# Side-chain changes in an antibody Fv against a Bacteroidales helicase-associated domain

The target is a helicase-associated domain-containing protein from Bacteroidales.

Target sequence: MKNALRWQQNYDLLKAYIAEHHQLPDKKKVENRGLLNWWKYNKKLIKQGRLPHEQLLMLLQLNEMRTKSNGSLVDIASSEPSLT

Starting Fv, numbered sequentially along each chain: VH: EVQLLESGGGLVQPGGSLRLSCAASGFTSSNQMDSWVRQAPGKGLEWVSSINTGGDLIYYADSVKGRFTISRDNSKNTLYLQMNSLRAEDTAVYYCARIGGDSSESYYAFDVWGQGTTVTVSS VL: QAVLTQPASLSASPGASASLTCTLRSGISVGDRSIYWYQQKPGSPPQYLLRYFSDSDKQQGSGVPSRFSGSKDASANAGILLISGLQSEDEADYYCMILLSIIAVFGGGTKLTVL

Here is the predicted structure of the unmutated complex.
Amino acid sequence: MKNALRWQQNYDLLKAYIAEHHQLPDKKKVENRGLLNWWKYNKKLIKQGRLPHEQLLMLLQLNEMRTKSNGSLVDIASSEPSLT
Amino acid sequence: EVQLLESGGGLVQPGGSLRLSCAASGFTSSNQMDSWVRQAPGKGLEWVSSINTGGDLIYYADSVKGRFTISRDNSKNTLYLQMNSLRAEDTAVYYCARIGGDSSESYYAFDVWGQGTTVTVSS
Amino acid sequence: QAVLTQPASLSASPGASASLTCTLRSGISVGDRSIYWYQQKPGSPPQYLLRYFSDSDKQQGSGVPSRFSGSKDASANAGILLISGLQSEDEADYYCMILLSIIAVFGGGTKLTVL
Repeated sequence: MKNALRWQQNYDLLKAYIAEHHQLPDKKKVENRGLLNWWKYNKKLIKQGRLPHEQLLMLLQLNEMRTKSNGSLVDIASSEPSLT
Repeated sequence: EVQLLESGGGLVQPGGSLRLSCAASGFTSSNQMDSWVRQAPGKGLEWVSSINTGGDLIYYADSVKGRFTISRDNSKNTLYLQMNSLRAEDTAVYYCARIGGDSSESYYAFDVWGQGTTVTVSS
Repeated sequence: QAVLTQPASLSASPGASASLTCTLRSGISVGDRSIYWYQQKPGSPPQYLLRYFSDSDKQQGSGVPSRFSGSKDASANAGILLISGLQSEDEADYYCMILLSIIAVFGGGTKLTVL
């Protein structure tokens, strides 16, 4: 229960940021490390199949709010090796 | 029990079009990811496309982007695949499949499958 | 270069065990993701068997007998499906799958023959 509330709080913070800036928080700024680490942690859970399906769909919707670089889709698991 | 039934397959010439349907019966979860998975003769499984219940998350395999369009009609509990500019390599059995029954589940298996509909693209 | 590699065929005797491997491409670690397994009999759609991440984080599909189990061989970078007490009805094609980002990627499948 507390983990679900903490998850929602981080989700709401990241959603507000992406709605305003259309990109992930700048990784070079110290104040962004907590939220970026939370994002990276959730990508790990997706790989493991440990993130509840509802939260997966919420993160996918959040990822679709990001501006696509050079027309390319920015994948939620962009740290994965290339399929090619 | 959820049941999925595909239809709309057939024989078509290269460059042609087909529209596949997948009718769902039984119960549905609130927000789901529904998919098309295909299997060429004597070959393995290939994921083709997925759409969520709301229709706002849509994904395609690179091999079909720009040619195939996934959609749904929730009033009919029906999933569609519009296939344009068909090629010989699109020849396959097309299955509709659903990821897990409950949105609180933390696994992403395709655990409900239809029986498949056959698409043959040949001169 | 395939993301997942499975041997094309495997034969085993009734009552024996079969060990089916699913090897991930170099650069994709088996240790950090779940491996999903499917069974397909001729003329039928695939059926979900199980998911294996670790001994403490795994899931058996509904109605799937306990003689089907998953494991990993980290040194081979492979997921493993073990079928013990083989029965003639286990003769089928077996596919592994991983989630690479939001994309499902299937192995090429292994045809298991029970002789």

All structures and binding outcomes described here are computed predictions, not measurements.

## VH CDR2, VH CDR1 and the VL loops

Trial 1 changes VH leucine 57 to lysine and VL serine 101 to valine. The leucine rests against target Leu57, Leu60 and Gln61, and the serine hydrogen-bonds to target Asp75. The modelled interface improves greatly, and this variant becomes the reference, the best design so far and the basis for further changes. VH Lys57 forms a salt bridge with target Glu64 and replaces VH Asp56 as the hydrogen-bond partner of target Gln61. VL Val101 meets target Ile46, Ile76, Ala77 and Glu80. Either the charge pair or the added nonpolar contact could explain the gain.

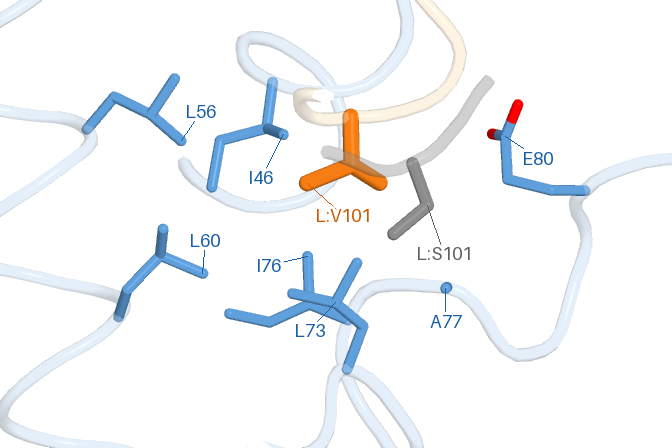
VL serine 101 to valine near target Ile46, Ile76 and Ala77, with the old side chain gray, the new one orange and target residues blue. Here and below, any dashes link polar atoms that lie close in one sampled model; some don't hold up in repeat predictions, and the text doesn't count them.

Trial 2 changes VH aspartate 56 to glycine and VL aspartate 57 to proline. The first lies near the like-charged target Glu64, while the second forms a salt bridge with target Arg50. Together the changes are predicted to weaken binding severely, and the Fv cannot be placed reliably. Loss of the salt bridge is a plausible cause, although glycine and proline may also alter loop shape.

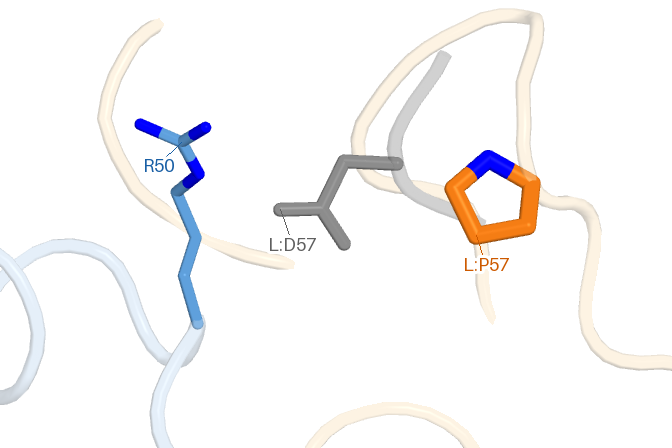
VL aspartate 57 to proline, overlaid on the reference pose beside target Arg50.

In trial 3, VH asparagine 31 to aspartate accompanies VL arginine 33 to phenylalanine. The asparagine touches target Leu57 and makes hydrogen bonds involving backbone with target His53 and Glu54. The arginine lies against target Lys47 and pairs with target Glu80. The modelled interface deteriorates sharply, leaving no dependable geometry. A new negative charge near target Glu54 and the loss of the arginine's charge pair may both contribute.

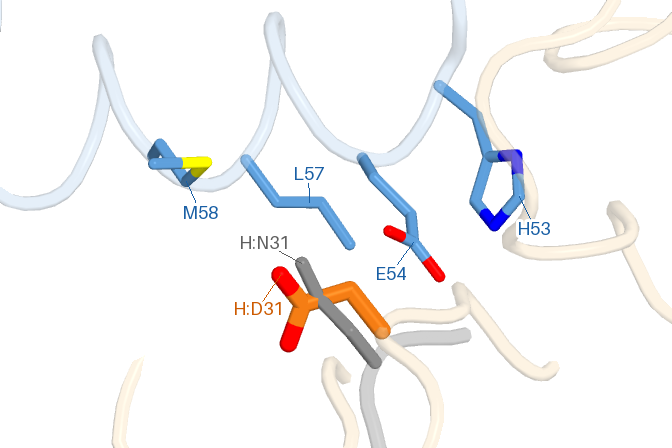
VH asparagine 31 to aspartate, overlaid on the reference pose near target His53, Glu54 and Leu57.

Trial 4 changes only VH aspartate 56 to asparagine, neutralizing the charge next to target Glu64. Binding is predicted to weaken greatly, and the arrangement of the complex becomes uncertain. The contacts do not explain this, since removing a repulsion would ordinarily help. The aspartate may instead support its own loop, perhaps through the adjacent VH Lys57.

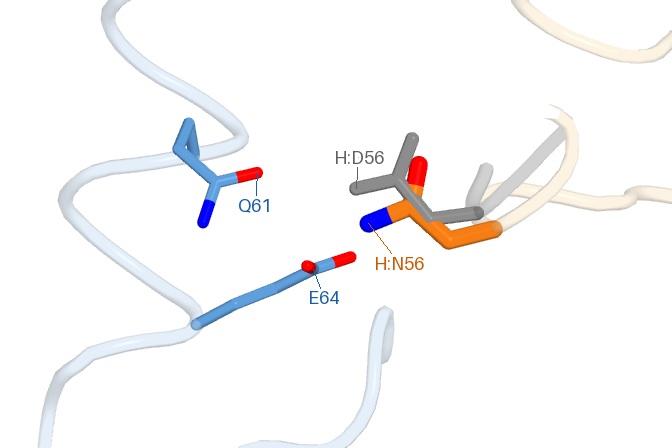
VH aspartate 56 to asparagine, overlaid on the reference pose with target Gln61 and Glu64.

Trial 5 combines VL arginine 33 to lysine with VL serine 34 to tyrosine. The arginine contacts target Lys47 and Glu80, and the serine hydrogen-bonds to the backbone of target Gln48 and Gly49. A large deterioration of the modelled interface follows, with no trustworthy placement. Because lysine preserves the charge, crowding of the target backbone by the tyrosine ring seems the likelier cause, though neither change is tested alone.

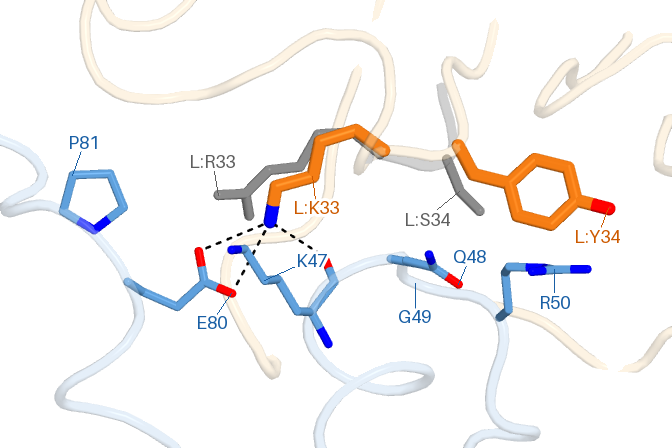
VL arginine 33 to lysine and VL serine 34 to tyrosine, with target Lys47, Gln48, Gly49 and Glu80.

Trial 6 changes VL arginine 33 to serine and VL isoleucine 103 to methionine. The arginine sits by target Lys47 and Glu80, the isoleucine against target Leu83. This pair is predicted to weaken binding. VL Ser33 only grazes target Gln48, and VL Met103 meets target Ser79. Losing the salt bridge to target Glu80 and a nonpolar contact may outweigh a new hydrogen bond from VL Asp32 to target Gln48.

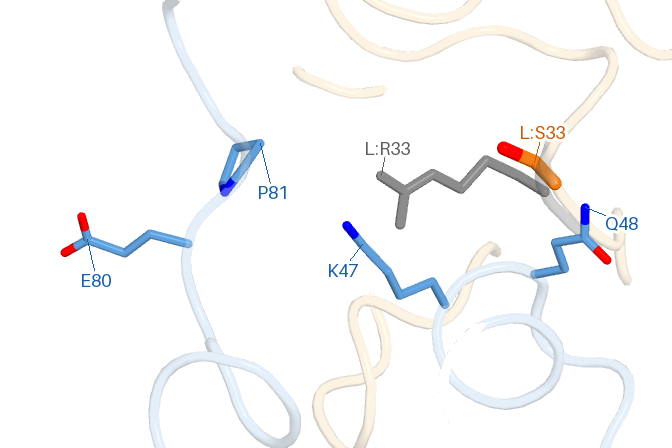
VL arginine 33 to serine, with target Lys47, Gln48 and Glu80.

## The target segment from Arg50 to His53

Trial 7 changes VH serine 104 to glycine and VH tyrosine 108 to glutamate. The serine has no consistent partner, whereas the tyrosine leans on target His53 and Leu56. The modelled interface deteriorates. VH Glu108 keeps both contacts and adds a hydrogen bond to the histidine, so the contacts offer no clear explanation. Possible costs are a charge placed beside a leucine and a loop made more flexible by glycine.

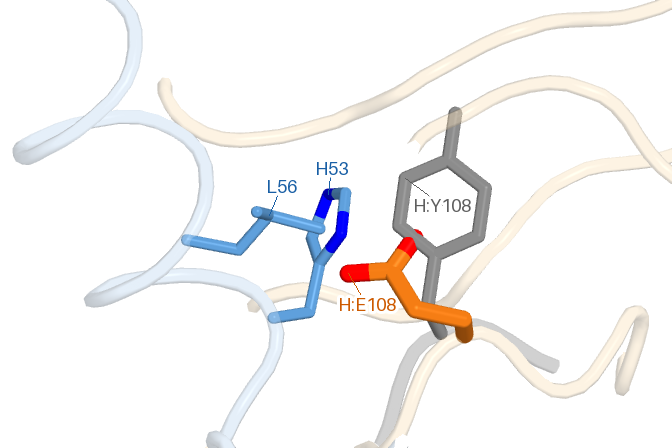
VH tyrosine 108 to glutamate, with target His53 and Leu56.

Trial 8 pairs VH glycine 100 to threonine with VH tyrosine 107 to glutamate. The glycine just reaches target His53, and the tyrosine covers target Arg50, Leu51 and Pro52. Predicted binding weakens drastically, and no reliable complex emerges. Glutamate probably cannot replace the broad surface of the ring, even near an arginine, and threonine may not fit where glycine does.

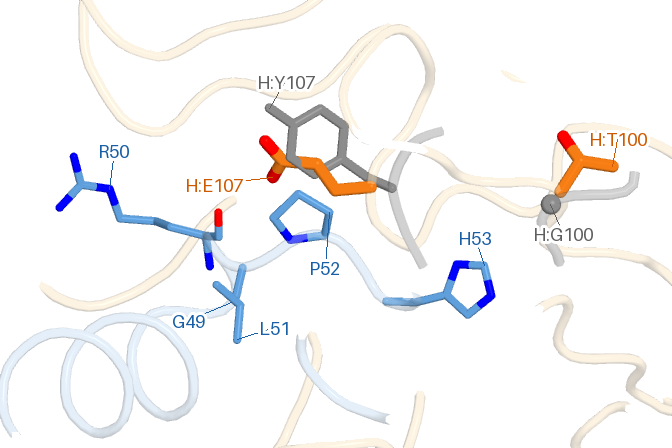
VH tyrosine 107 to glutamate and VH glycine 100 to threonine, along target Gly49 to His53.

Trial 9 changes VL aspartate 57 to glutamine, at the salt bridge with target Arg50. The modelled interface deteriorates severely, and new contacts cannot be assigned with confidence. Glutamine can hydrogen-bond but is longer and uncharged, which suggests that the arginine needs a closely placed carboxylate. Trial 2 is consistent with this reading.

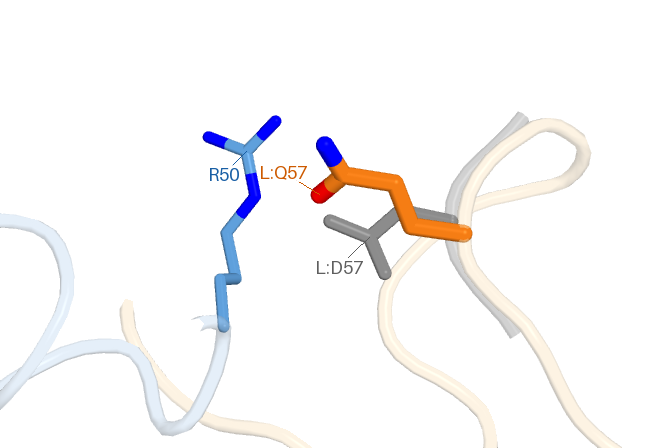
VL aspartate 57 to glutamine, overlaid on the reference pose beside target Arg50.

## The target's Leu60 helix, Gly49 turn and C-terminal tail

Trial 10 changes VH lysine 57 to histidine and VL serine 34 to histidine. The lysine engages target Leu60, Gln61 and Glu64, while the serine holds the backbone of target Gln48 and Gly49. The combination is predicted to weaken binding greatly and leaves the position of the Fv unresolved. A ring at VL position 34 may again crowd the turn, although loss of the lysine's contacts could also matter.

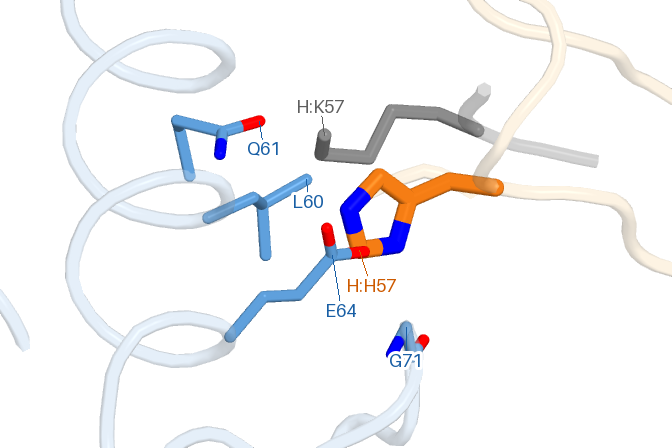
VH lysine 57 to histidine, overlaid on the reference pose with target Leu60, Gln61 and Glu64.

In trial 11, the changes are VH glutamine 32 to tryptophan and VL isoleucine 28 to glutamate. The glutamine brushes target His53 and Leu57, and the isoleucine rests on target Pro81. Here the modelled interface deteriorates sharply, with no settled binding mode. Tryptophan may be too large for its site, and glutamate is probably a poor partner for the nonpolar proline ring.

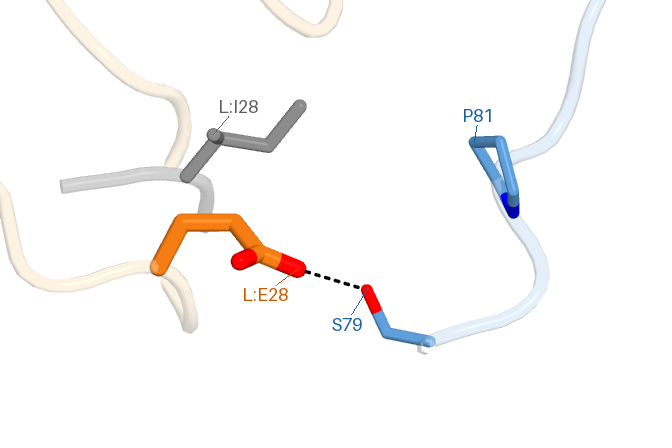
VL isoleucine 28 to glutamate, with target Ser79 and Pro81.

Trial 12 changes VH lysine 57 to leucine and VL leucine 100 to aspartate. The lysine contacts target Leu60, Gln61 and Glu64, and the VL leucine lies against target Glu80, Pro81 and Leu83. The modelled interface improves, and both changes enter the reference. VH Leu57 sits against target Leu57, Leu60 and Gln61, and VH Asp56 regains its hydrogen bond to that glutamine. VL Asp100 retains only target Leu83, and VL Ile28 leaves target Pro81. A better fit on the helix may outweigh the lost tail contacts, though the two effects are not separated. Since the lysine proves dispensable, VL Val101 now looks the likelier source of the gain in trial 1.

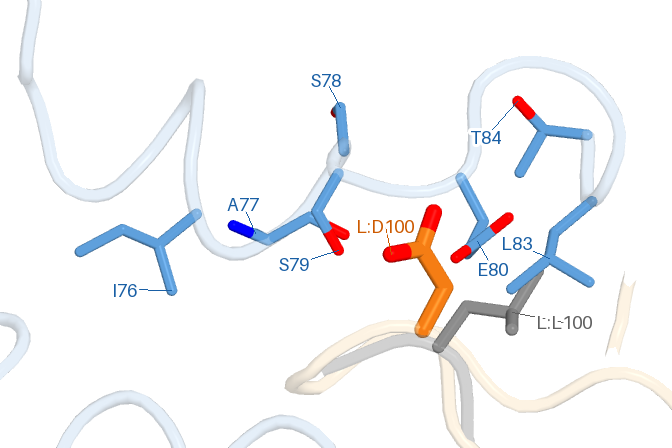
VL leucine 100 to aspartate, with target residues including Ala77, Glu80 and Leu83.

Trial 13 combines VH leucine 57 to arginine with VL isoleucine 98 to leucine. The VH leucine touches target Leu57, Leu60 and Gln61, whereas the isoleucine scarcely reaches target Leu83. Binding is predicted to weaken. VH Arg57 pairs with target Glu64 and hydrogen-bonds to the backbone of target Leu60, and VL Leu98 settles against target Leu83. These gains may not repay the lost leucine contacts or the hydrogen bond from VH Asp56 to target Gln61, which also disappears.

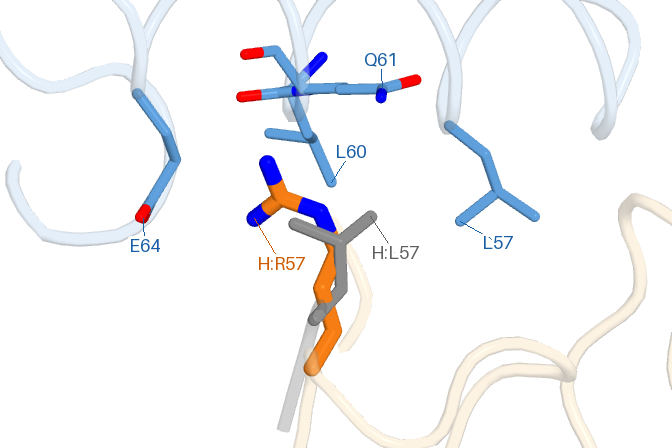
VH leucine 57 to arginine, with target Leu57, Leu60, Gln61 and Glu64.

Trial 14 changes VL serine 34 to leucine, where the serine bonds to the backbone of target Gln48 and Gly49. The modelled interface deteriorates. Leucine keeps the main-chain hydrogen bond to the glutamine but cannot make those of the hydroxyl. VH Tyr107 also loses contact with target Arg50, and VL Arg33 no longer rests on target Lys47. A small polar side chain appears to suit this close approach.

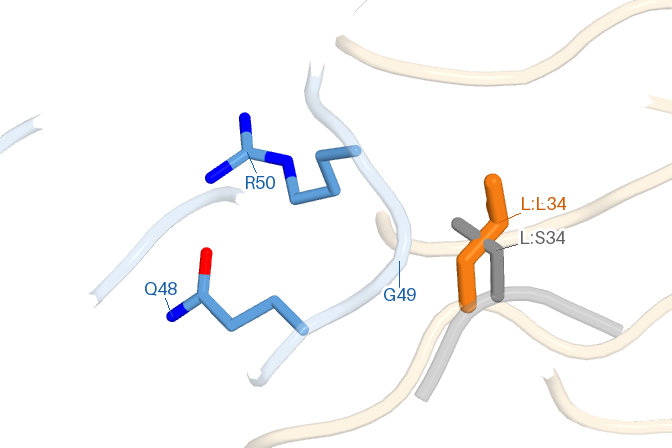
VL serine 34 to leucine, with target Gln48, Gly49 and Arg50.

## Around target His53 and Gln48

Trial 15 changes VH isoleucine 99 to tyrosine and VL phenylalanine 53 to tyrosine. The isoleucine contacts target His53, and the phenylalanine contacts target Gln48 and Arg50. Predicted binding is essentially unchanged, so the reference stays. Both tyrosines preserve these contacts, and hydrogen bonds appear from VL Tyr53 to target Gln48 and from VL Asp100 to the backbone of target Leu83. Such bonds may do little more than replace bonds to water.

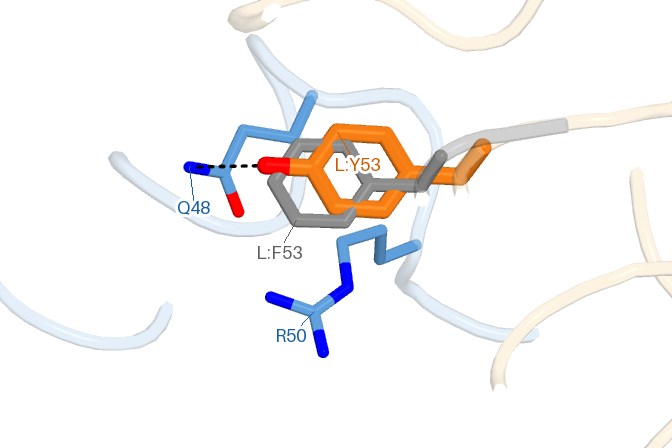
VL phenylalanine 53 to tyrosine, with target Gln48 and Arg50.

Trial 16 changes VH tyrosine 108 to valine. In the current reference, the ring only skims target His53 and Leu56. The modelled interface holds about level, and the change is not kept. Valine makes no lasting target contact, so the ring seems to contribute little. The setback in trial 7 therefore probably reflects the glutamate or the glycine more than the missing ring.

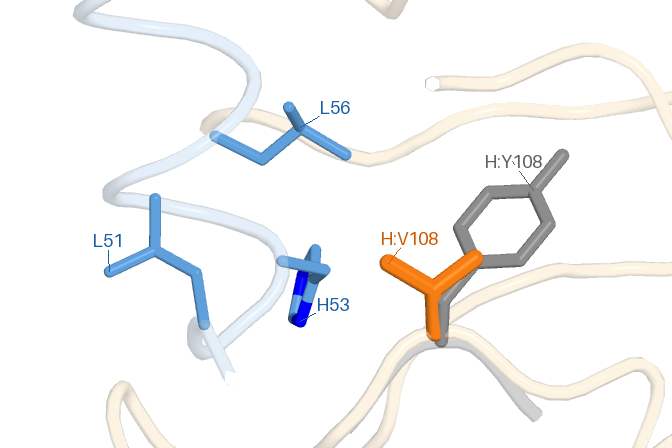
VH tyrosine 108 to valine, with target Leu51, His53 and Leu56.

Trial 17 changes VH serine 104 to lysine, at a position that now touches target Glu54. The change is predicted to strengthen binding and joins the reference. Lysine stays against the glutamate, while VH Met33 and VH Ser103 gain backbone hydrogen bonds to target His53. No salt bridge is modelled for the lysine, but general attraction to the acidic residue may help seat the loop.

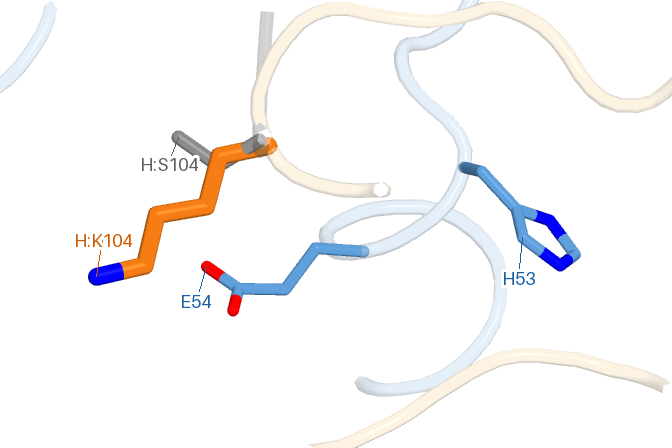
VH serine 104 to lysine, with target His53 and Glu54.

Trial 18 changes VL serine 34 to glutamine and VL aspartate 100 to methionine. The serine bonds to the backbone of target Gln48, and the aspartate lightly touches target Asp75. With this pair, the modelled interface deteriorates. VL Gln34 bonds to the backbone of target Gln48 and Gly49, and VL Met100 meets target Glu80, Pro81 and Leu83. Other VL residues also gain tail contacts, but VH Ser103 loses its main-chain bonds to target His53 and Glu54. The tail contacts may be worth less than those bonds.

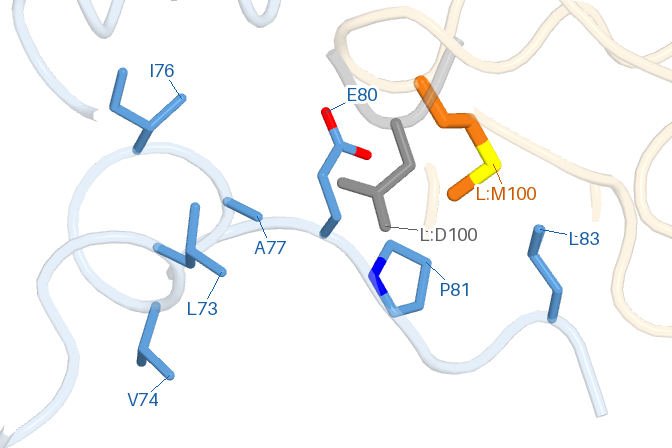
VL aspartate 100 to methionine, with target residues including Glu80, Pro81 and Leu83.

## The interface as a whole

The best design is the variant from trial 17, whose modelled interface is confidently placed and greatly improved over the start. It carries VH serine 104 to lysine, VL leucine 100 to aspartate and VL serine 101 to valine.

Final sequence: VH: EVQLLESGGGLVQPGGSLRLSCAASGFTSSNQMDSWVRQAPGKGLEWVSSINTGGDLIYYADSVKGRFTISRDNSKNTLYLQMNSLRAEDTAVYYCARIGGDSKESYYAFDVWGQGTTVTVSS VL: QAVLTQPASLSASPGASASLTCTLRSGISVGDRSIYWYQQKPGSPPQYLLRYFSDSDKQQGSGVPSRFSGSKDASANAGILLISGLQSEDEADYYCMILDVIIAVFGGGTKLTVL

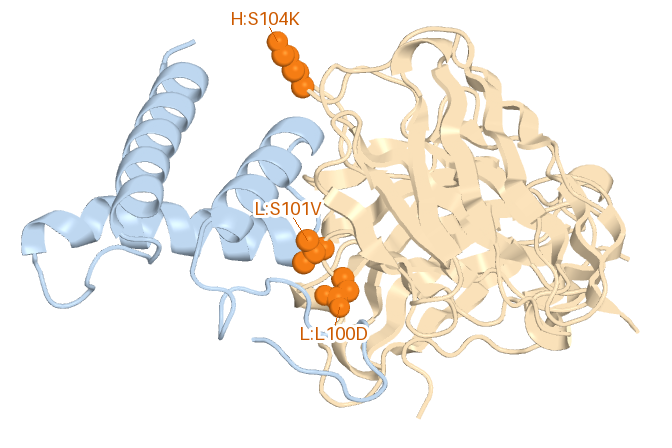
The final complex, with the target pale blue, the binder pale orange and side chains that differ from the start as orange spheres.

The predictions favor nonpolar side chains over target Ile46, Leu56, Leu57 and Leu60, supplied here by VH Leu57, VL Val101 and VL Ile102. Around target His53 and Glu54, they favor backbone hydrogen bonds from VH Met33, Ser103 and Ser106, with lysine at VH position 104. Target Arg50 is best served by the negative charge of VL Asp57, flanked by aromatic rings at VH position 107 and VL position 53. Aspartate is preferred at VH position 56, beside target Gln61, and serine at VL position 34, against the backbone of target Gln48.

VH position 108 tolerates valine, and VH position 99 and VL position 53 together tolerate tyrosine. The predictions disfavor neutralizing VH Asp56 or VL Asp57 and enlarging VL Ser34. Replacing VL Arg33 or VH Tyr107 also fares poorly, although only paired changes test this. Extra salt bridges or tail contacts appear not to pay when they displace contacts along the target helix from His53 to Gln61.